The starting design is a 93-residue minibinder that lays a four-stranded sheet against its target, a MoaD/ThiS family protein from Euzebya.

Target sequence: MDTPVVTVKLFAALRDAAGTGEVSVAAPTTLPTLLQELSERFGQRFADRLRVAAVMVDGMPTDPESERPVPAGAEVALLPPFAGG

Starting design: MSEEEKLIELLRKAFKELGLSEKLLEKAIEIIKKQNIKFTDKNIKVSIKEEPSSEDLRDLVISISVGGYSYRFLIEYDKKSEVDRSVNYVEPN

Predicted starting complex, target first:
């Protein structure tokens, strides 16, 4: 039985802070809700790094404050900030 | 030399300066070519940073700026220079 989830991939300092490169969050959700849940799950060091992370939903750069639904089966990637851009 | 060949040489130089393997360079070139970068001008800028990701993994954080766009690549690799996963996208400068 498949539980409806959003898959979240964590990289660089976020992966290090969480102790894993991938987690699941209950679906459907929104980015603000998802990011808040992760901050609560992994603590302040993770939350601090999350404030500057780039956010992608299914390969598309996405505003972390978007209230648009993130459905089951979506993949969210949380990336370190990129320089030069 | 084509603009793509110029980009590859910039990447090779940067990988050498960072002490990264030829194996990783070949994989990175393969990933980058799949993005089909538009070389609409000749001003190619490359930024590469290596960041730890876990005890066994590192992340290459690569930005390629050309033609008013930034092509972003994150390539996660292990101690044997095998790519574990990667993410890429493009955005305007």
């Amino acid at each position: 039985m498949d539980t409806p989830v959003v898959t979240v991939k964590l990289f660089a300092a976020l992966r290090d802070a969480a102790g894993t490169g991938e987690v699941s969050v209950a679906a459907p959700t929104t980015l603000p809700t998802l990011l808040q849940e992760l901050s609560e799950r992994f603590g302040q060091r993770f939350a601090d790094r999350l404030r500057v992370a780039a956010v992608m939903v299914d390969g598309m750069p996405t505003d972390p404050e978007s209230e648009r639904p993130v459905p089951a089966g979506a993949e969210v990637a949380l990336l370190p900030p990129f320089a030069g851009g | 030399m084509s603009e793509e060949e110029k980009l590859i040489e910039l990447l090779r130089k940067a990988f050498k300066e960072l002490g990264l393997s030829e194996k990783l360079l070949e994989k990175a070139i393969e990933i980058i070519k799949k993005q089909n970068i538009k070389f609409t001008d000749k001003n190619i800028k490359v930024s590469i940073k290596e960041e730890p990701s876990s005890e066994d993994l590192r992340d290459l954080v690569i930005s390629i700026s050309v033609g008013g766009y930034s092509y972003r690549f994150l390539i996660e690799y292990d101690k044997k220079s095998e790519v574990d996963r990667s993410v890429n996208y493009v955005e305007p400068n």

All structures and outcomes here come from computation, and none has been measured.

Binder V61, R72, L74, V87 and Y89 cover a hydrophobic patch made of target F11, M56, P61, L79, P80 and F82. Binder S53, D59, S63, R72 and R85 hydrogen-bond to the target's backbone, and binder E76 forms a salt bridge with target R15. Every substitution is in the binder, and each variant is compared with the working design, the best so far.

## Variant 1

Is E51K with D59E likely to strengthen binding?

Result: No, it probably weakens it greatly. No reliable bound arrangement emerges. On strand 2, D59 had hydrogen-bonded to the backbone of target A12, and the longer glutamate may overshoot. On strand 1, E51 had grazed target A12 and P80, and lysine reverses its charge. Either could be responsible.

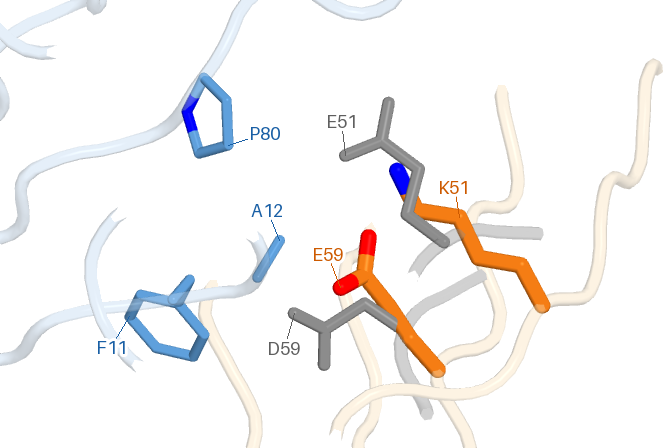
D59E and E51K near target F11, A12 and P80, with old side chains gray, new ones orange and target residues blue. Each close-up shows one of several predicted models, with close polar atoms joined by dashes; the text goes by what most predictions agree on, which may be fewer bonds.

## Variant 2

What is the expected affinity change for D59V with V87F?

Result: A predicted decrease. V59 still rests on target A12, but its nonpolar side chain cannot make the hydrogen bond. On strand 4, F87 keeps target F11, M56 and L79 and adds A77. The lost bond may outweigh the added packing.

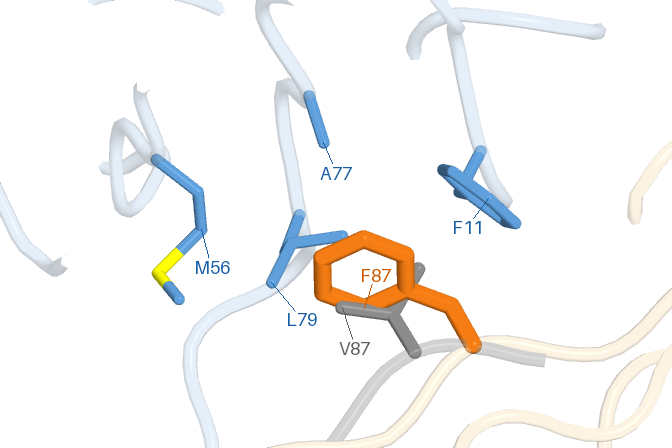
V87F beside target F11, M56, A77 and L79.

## Variant 3

Is R72K with V87F likely to hurt the interaction?

Result: Yes, it likely hurts it badly. On strand 3, K72 still lies against target F82 but lacks arginine's hydrogen bond to the backbone of target A83. F87 reaches target A77 and this time loses F11. Both changes could contribute.

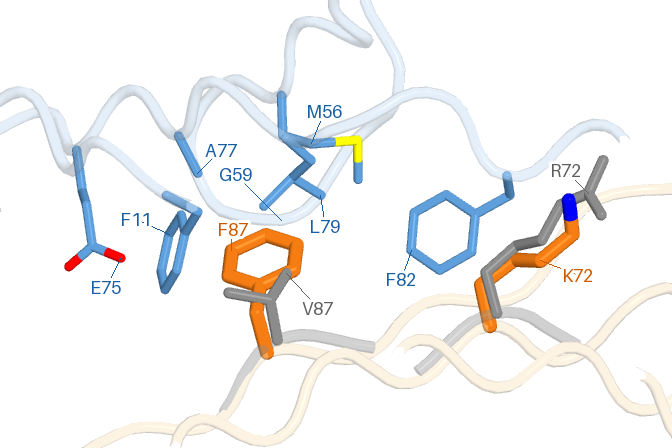
V87F and R72K among target F11, M56, A77, L79 and F82.

## Variant 4

Would you expect D59N with S70M to loosen the binder's hold?

Result: Yes, it is predicted to loosen sharply, leaving no dependable placement. Asparagine matches aspartate's size but lacks its charge, which may matter for the bond to target A12. The bulkier methionine, replacing a strand 3 serine that only brushed target G85, could also be the cause.

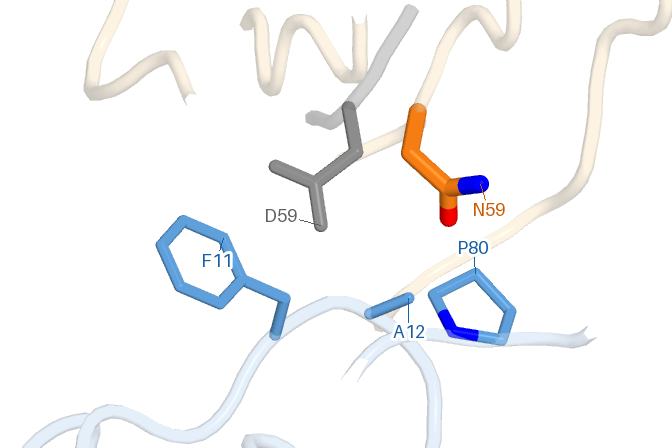
D59N near target F11, A12 and P80.

## Variant 5

Should L57Y with R85Q be considered a downgrade?

Result: Yes, a large predicted downgrade. On strand 2, Y57 packs and hydrogen-bonds with target R15, which leucine hardly reached. On strand 4, Q85 removes a positive charge near R15 and keeps the hydrogen bond to the backbone of target L10, but drops the one to G21. The binder also shifts, separating D59 from target A12 and S53 from target D16. The new contacts apparently cannot compensate.

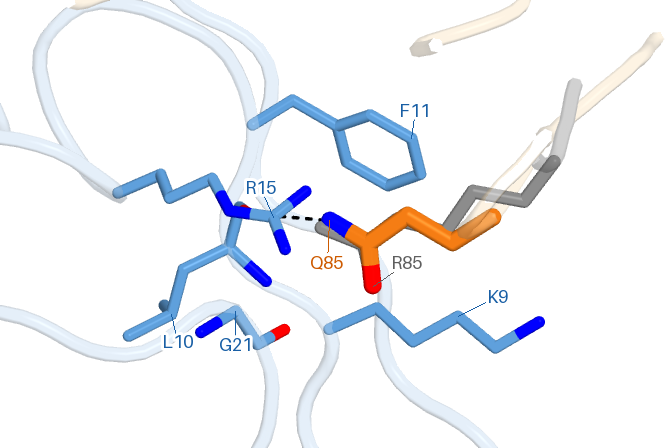
R85Q beside target K9, L10, F11, R15 and G21.

## Variant 6

True or false: E51Y would cost the binder some binding.

Result: True; much of the predicted binding is lost, and the complex becomes uncertain. The glutamate's light contact with target A12 and P80 hardly explains this. The site may need the negative charge or lack room for a ring.

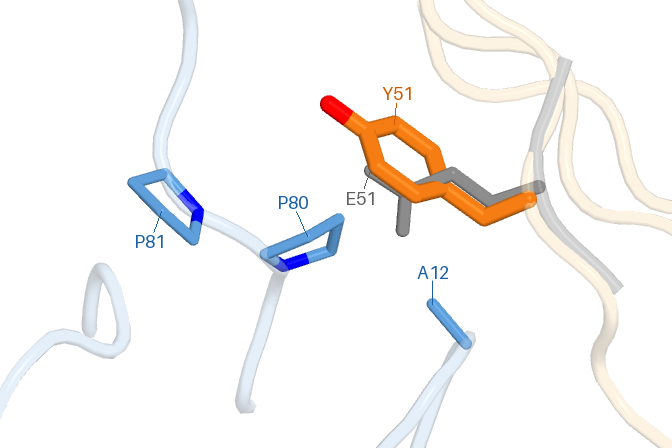
E51Y laid onto the earlier design's pose, near target A12, P80 and P81.

## Variant 7

Is I62Y with L74F likely to strengthen binding?

Result: No, it probably weakens it severely. The binder finds no convincing position. I62 on strand 2 only skimmed target F82, whereas L74 on strand 3 sat against target F11, L79 and P80. Either aromatic ring might crowd the interface.

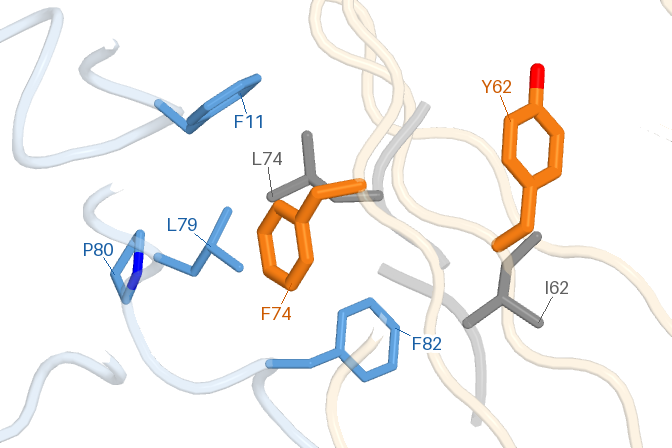
L74F and I62Y near target F11, L79, P80 and F82.

## Variant 8

What is the expected affinity change for S53A?

Result: None to speak of is predicted. This strand 1 position loses its hydroxyl's hydrogen bond to target A12 but keeps its backbone-to-backbone bond with target D16. The hydroxyl seems dispensable. The starting design remains the working design.

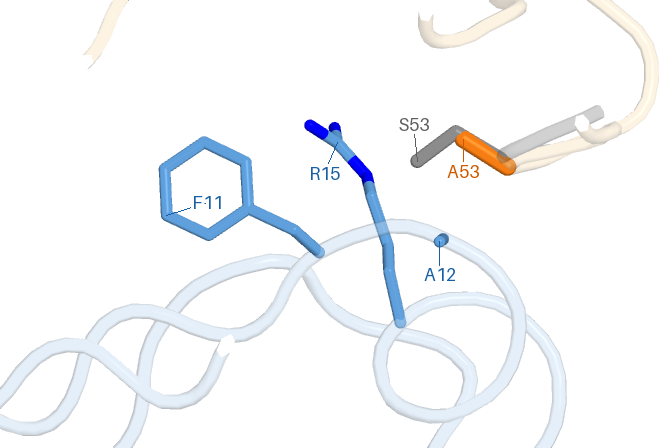
S53A beside target F11, A12 and R15.

## Variant 9

Is I62V with R85T likely to hurt the interaction?

Result: Yes, it likely does considerable harm, and no trustworthy complex forms. Threonine is probably too short to bridge the backbone of target L10 and G21 as arginine did. I62V trims a residue with little target contact, though its share is unknown.

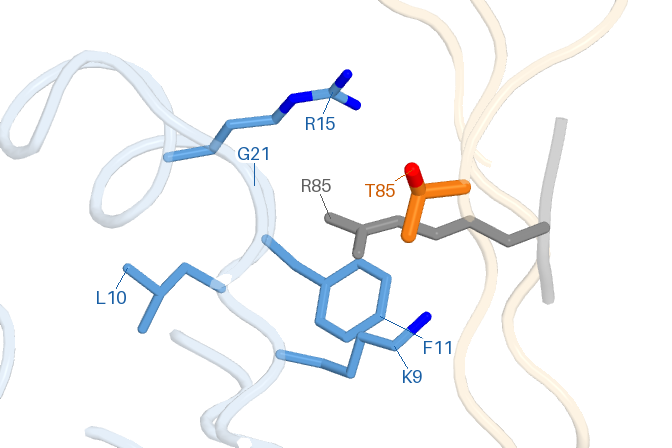
R85T near target K9, L10, F11, R15 and G21.

## Variant 10

Would you expect L74F alone to loosen the binder's hold?

Result: Yes, the modelled hold loosens drastically, again without a reliable arrangement. This substitution is therefore enough to account for variant 7. The space that leucine fills against target F11, L79 and P80 appears too tight for phenylalanine.

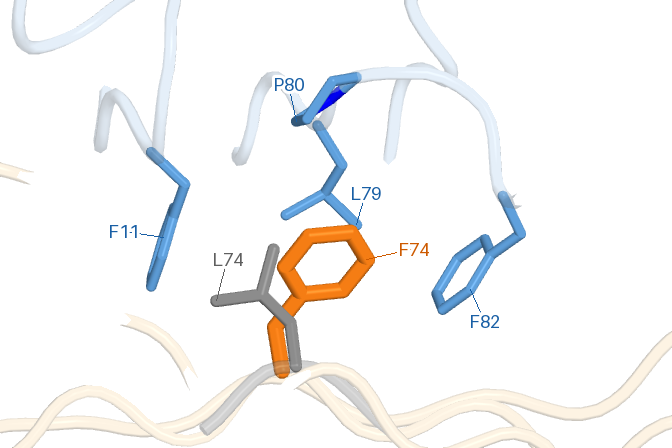
L74F beside target F11, L79, P80 and F82.

## Variant 11

Should D59F with Y89V be considered a downgrade?

Result: Yes, a steep predicted downgrade, with the binder's placement in doubt. Phenylalanine cannot supply aspartate's hydrogen bond to target A12. On strand 4, valine offers far less surface than the tyrosine that covered target M56, P61 and F82. The two effects cannot be separated here.

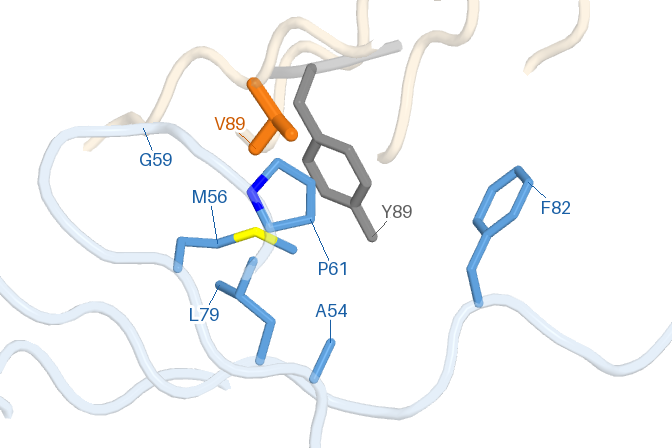
Y89V near target M56, P61, L79 and F82.

## Variant 12

True or false: S53A with S81G would cost the binder some binding.

Result: False; it is predicted to gain binding and becomes the working design. A53 again keeps only the backbone bond to target D16, while binder K49 gains a hydrogen bond to the backbone of target P81. Since S53A alone was neutral, S81G seems to tip the balance. Neither serine nor glycine at this loop position steadily touches the target, so the effect may be indirect, perhaps through glycine's freer backbone.

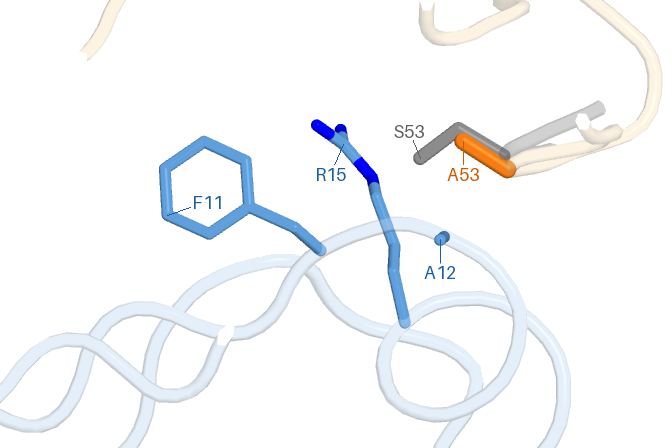
S53A next to target F11, A12 and R15.

## Variant 13

Is A53G with S63T likely to strengthen binding?

Result: No, it probably weakens it. On strand 2, T63 preserves serine's hydrogen bond to target A83. G53, however, loses the backbone bond to target D16, and the bonds from K49 to target P81 and D59 to target A12 also disappear. Glycine may make this edge too flexible, although it was not tested alone.

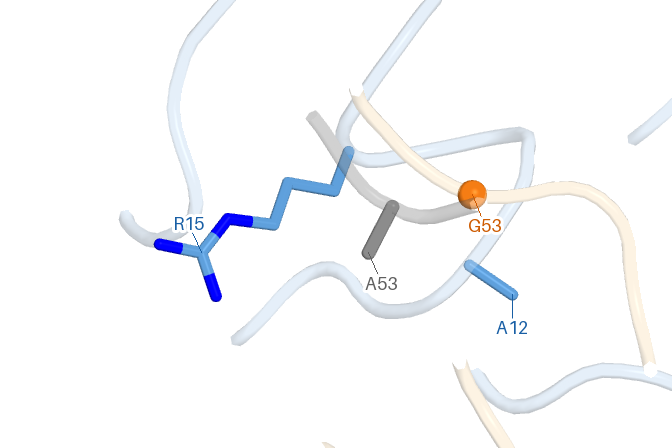
A53G near target A12 and R15.

## Variant 14

What is the expected affinity change for K49Y?

Result: A predicted increase, so K49Y joins the working design. On strand 1, tyrosine hydrogen-bonds to the backbone of target P81 as lysine did. Elsewhere, A53 settles against target A12 and binder D84 pairs with target R15. A stiffer, uncharged side chain may suit a site near the positive target R49.

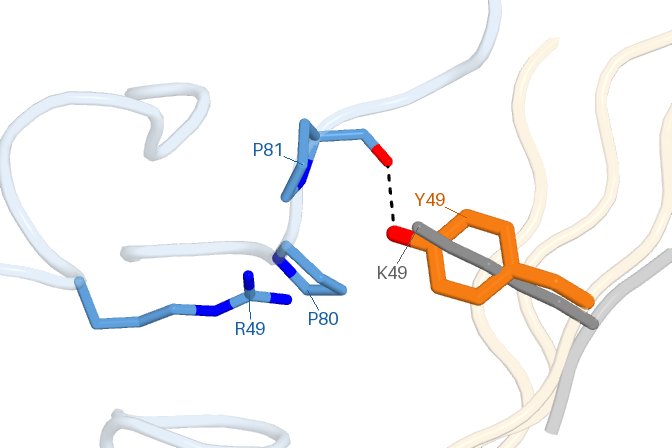
K49Y beside target R49, P80 and P81.

## Variant 15

Is A53D with S70T likely to hurt the interaction?

Result: Yes, it likely hurts a great deal. D53 gains a salt bridge with target R15 but gives up alanine's packing on target A12 and backbone bond to target D16. D59 also trades its A12 hydrogen bond for a salt bridge with R15, and T70 loses serine's faint contact with target G85. The new charge pairs seem a poor exchange for the backbone bonds.

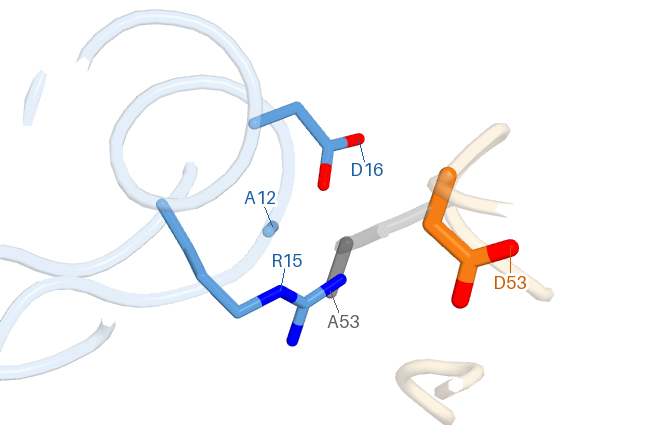
A53D near target A12, R15 and D16.

## Variant 16

Would you expect P52K with L74V to loosen the binder's hold?

Result: No, it is predicted to tighten, and both substitutions enter the working design. On strand 1, proline only grazed target A12 and A13, while K52 packs against the oppositely charged target D16. V74 keeps target F11, L79 and P80 and adds F82, though V87 loses target M56. The smaller valine may let the sheet sit closer, but either substitution could supply the gain.

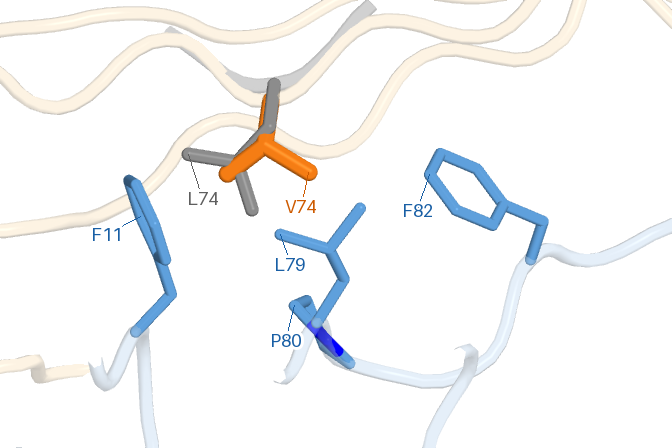
L74V beside target F11, L79, P80 and F82.

## Variant 17

Should D59F alone be considered a downgrade?

Result: Yes, a major predicted downgrade. The ring packs on target A12 and P80 but forfeits the hydrogen bond to A12. Binder E76 picks up a bond to that backbone, yet E51 loses target A12 and A13, and K52 loses target D16. Bulk here seems to displace strand 1.

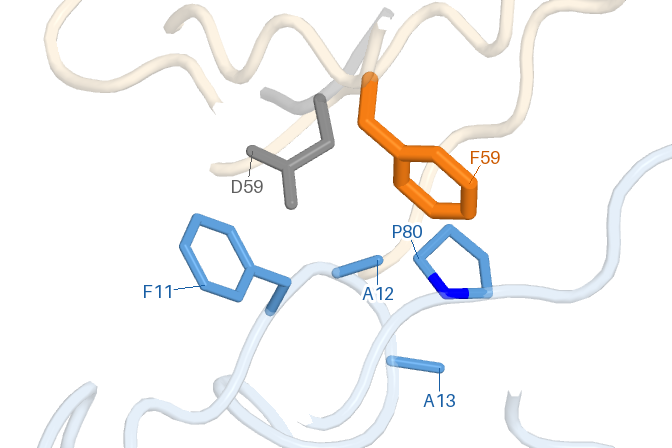
D59F near target F11, A12, A13 and P80.

## What this target wants

The best design is variant 16, carrying K49Y, P52K, S53A, L74V and S81G. Its modelled interface is confident, and its predicted binding is far better than the starting design's.

Final design: MSEEEKLIELLRKAFKELGLSEKLLEKAIEIIKKQNIKFTDKNIKVSIYEEKASEDLRDLVISISVGGYSYRFVIEYDKKGEVDRSVNYVEPN

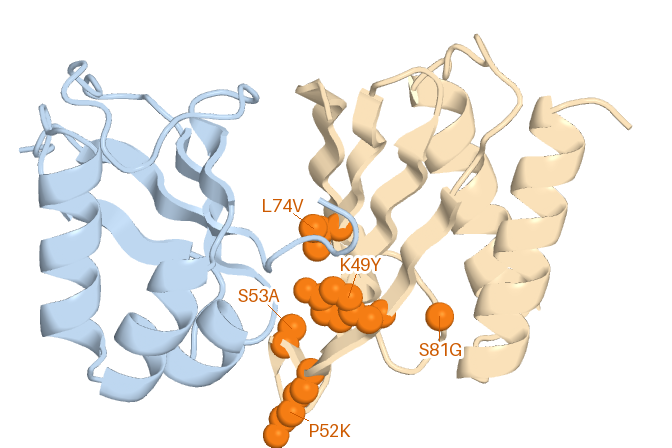
The final complex, with the target pale blue, the binder pale orange and side chains changed from the start as orange spheres.

The predictions favor a close-fitting hydrophobic center, with binder V61, V74, V87 and Y89 covering the patch around target F11, L79 and F82. Position 74 suits a modest aliphatic side chain, and phenylalanine there should be avoided.

Around that center, they favor side chains that hydrogen-bond to the target's backbone: binder Y49 to P81, E51 to A13, D59 to A12, R72 to G85, and R85 to L10 and G21. Every variant replacing E51, D59, R72 or R85 fared worse, although only 51 and 59 were changed alone. Position 53 does well with alanine or serine, both of which keep the backbone bond to target D16, and glycine appears helpful at loop position 81.

Binder E51 and E76 form salt bridges with target R49 and R15, and binder K52 lies against target D16. The predictions discourage aromatic rings at 51 and 59, and gaining packing or charge pairs at the expense of bonds to the target's backbone.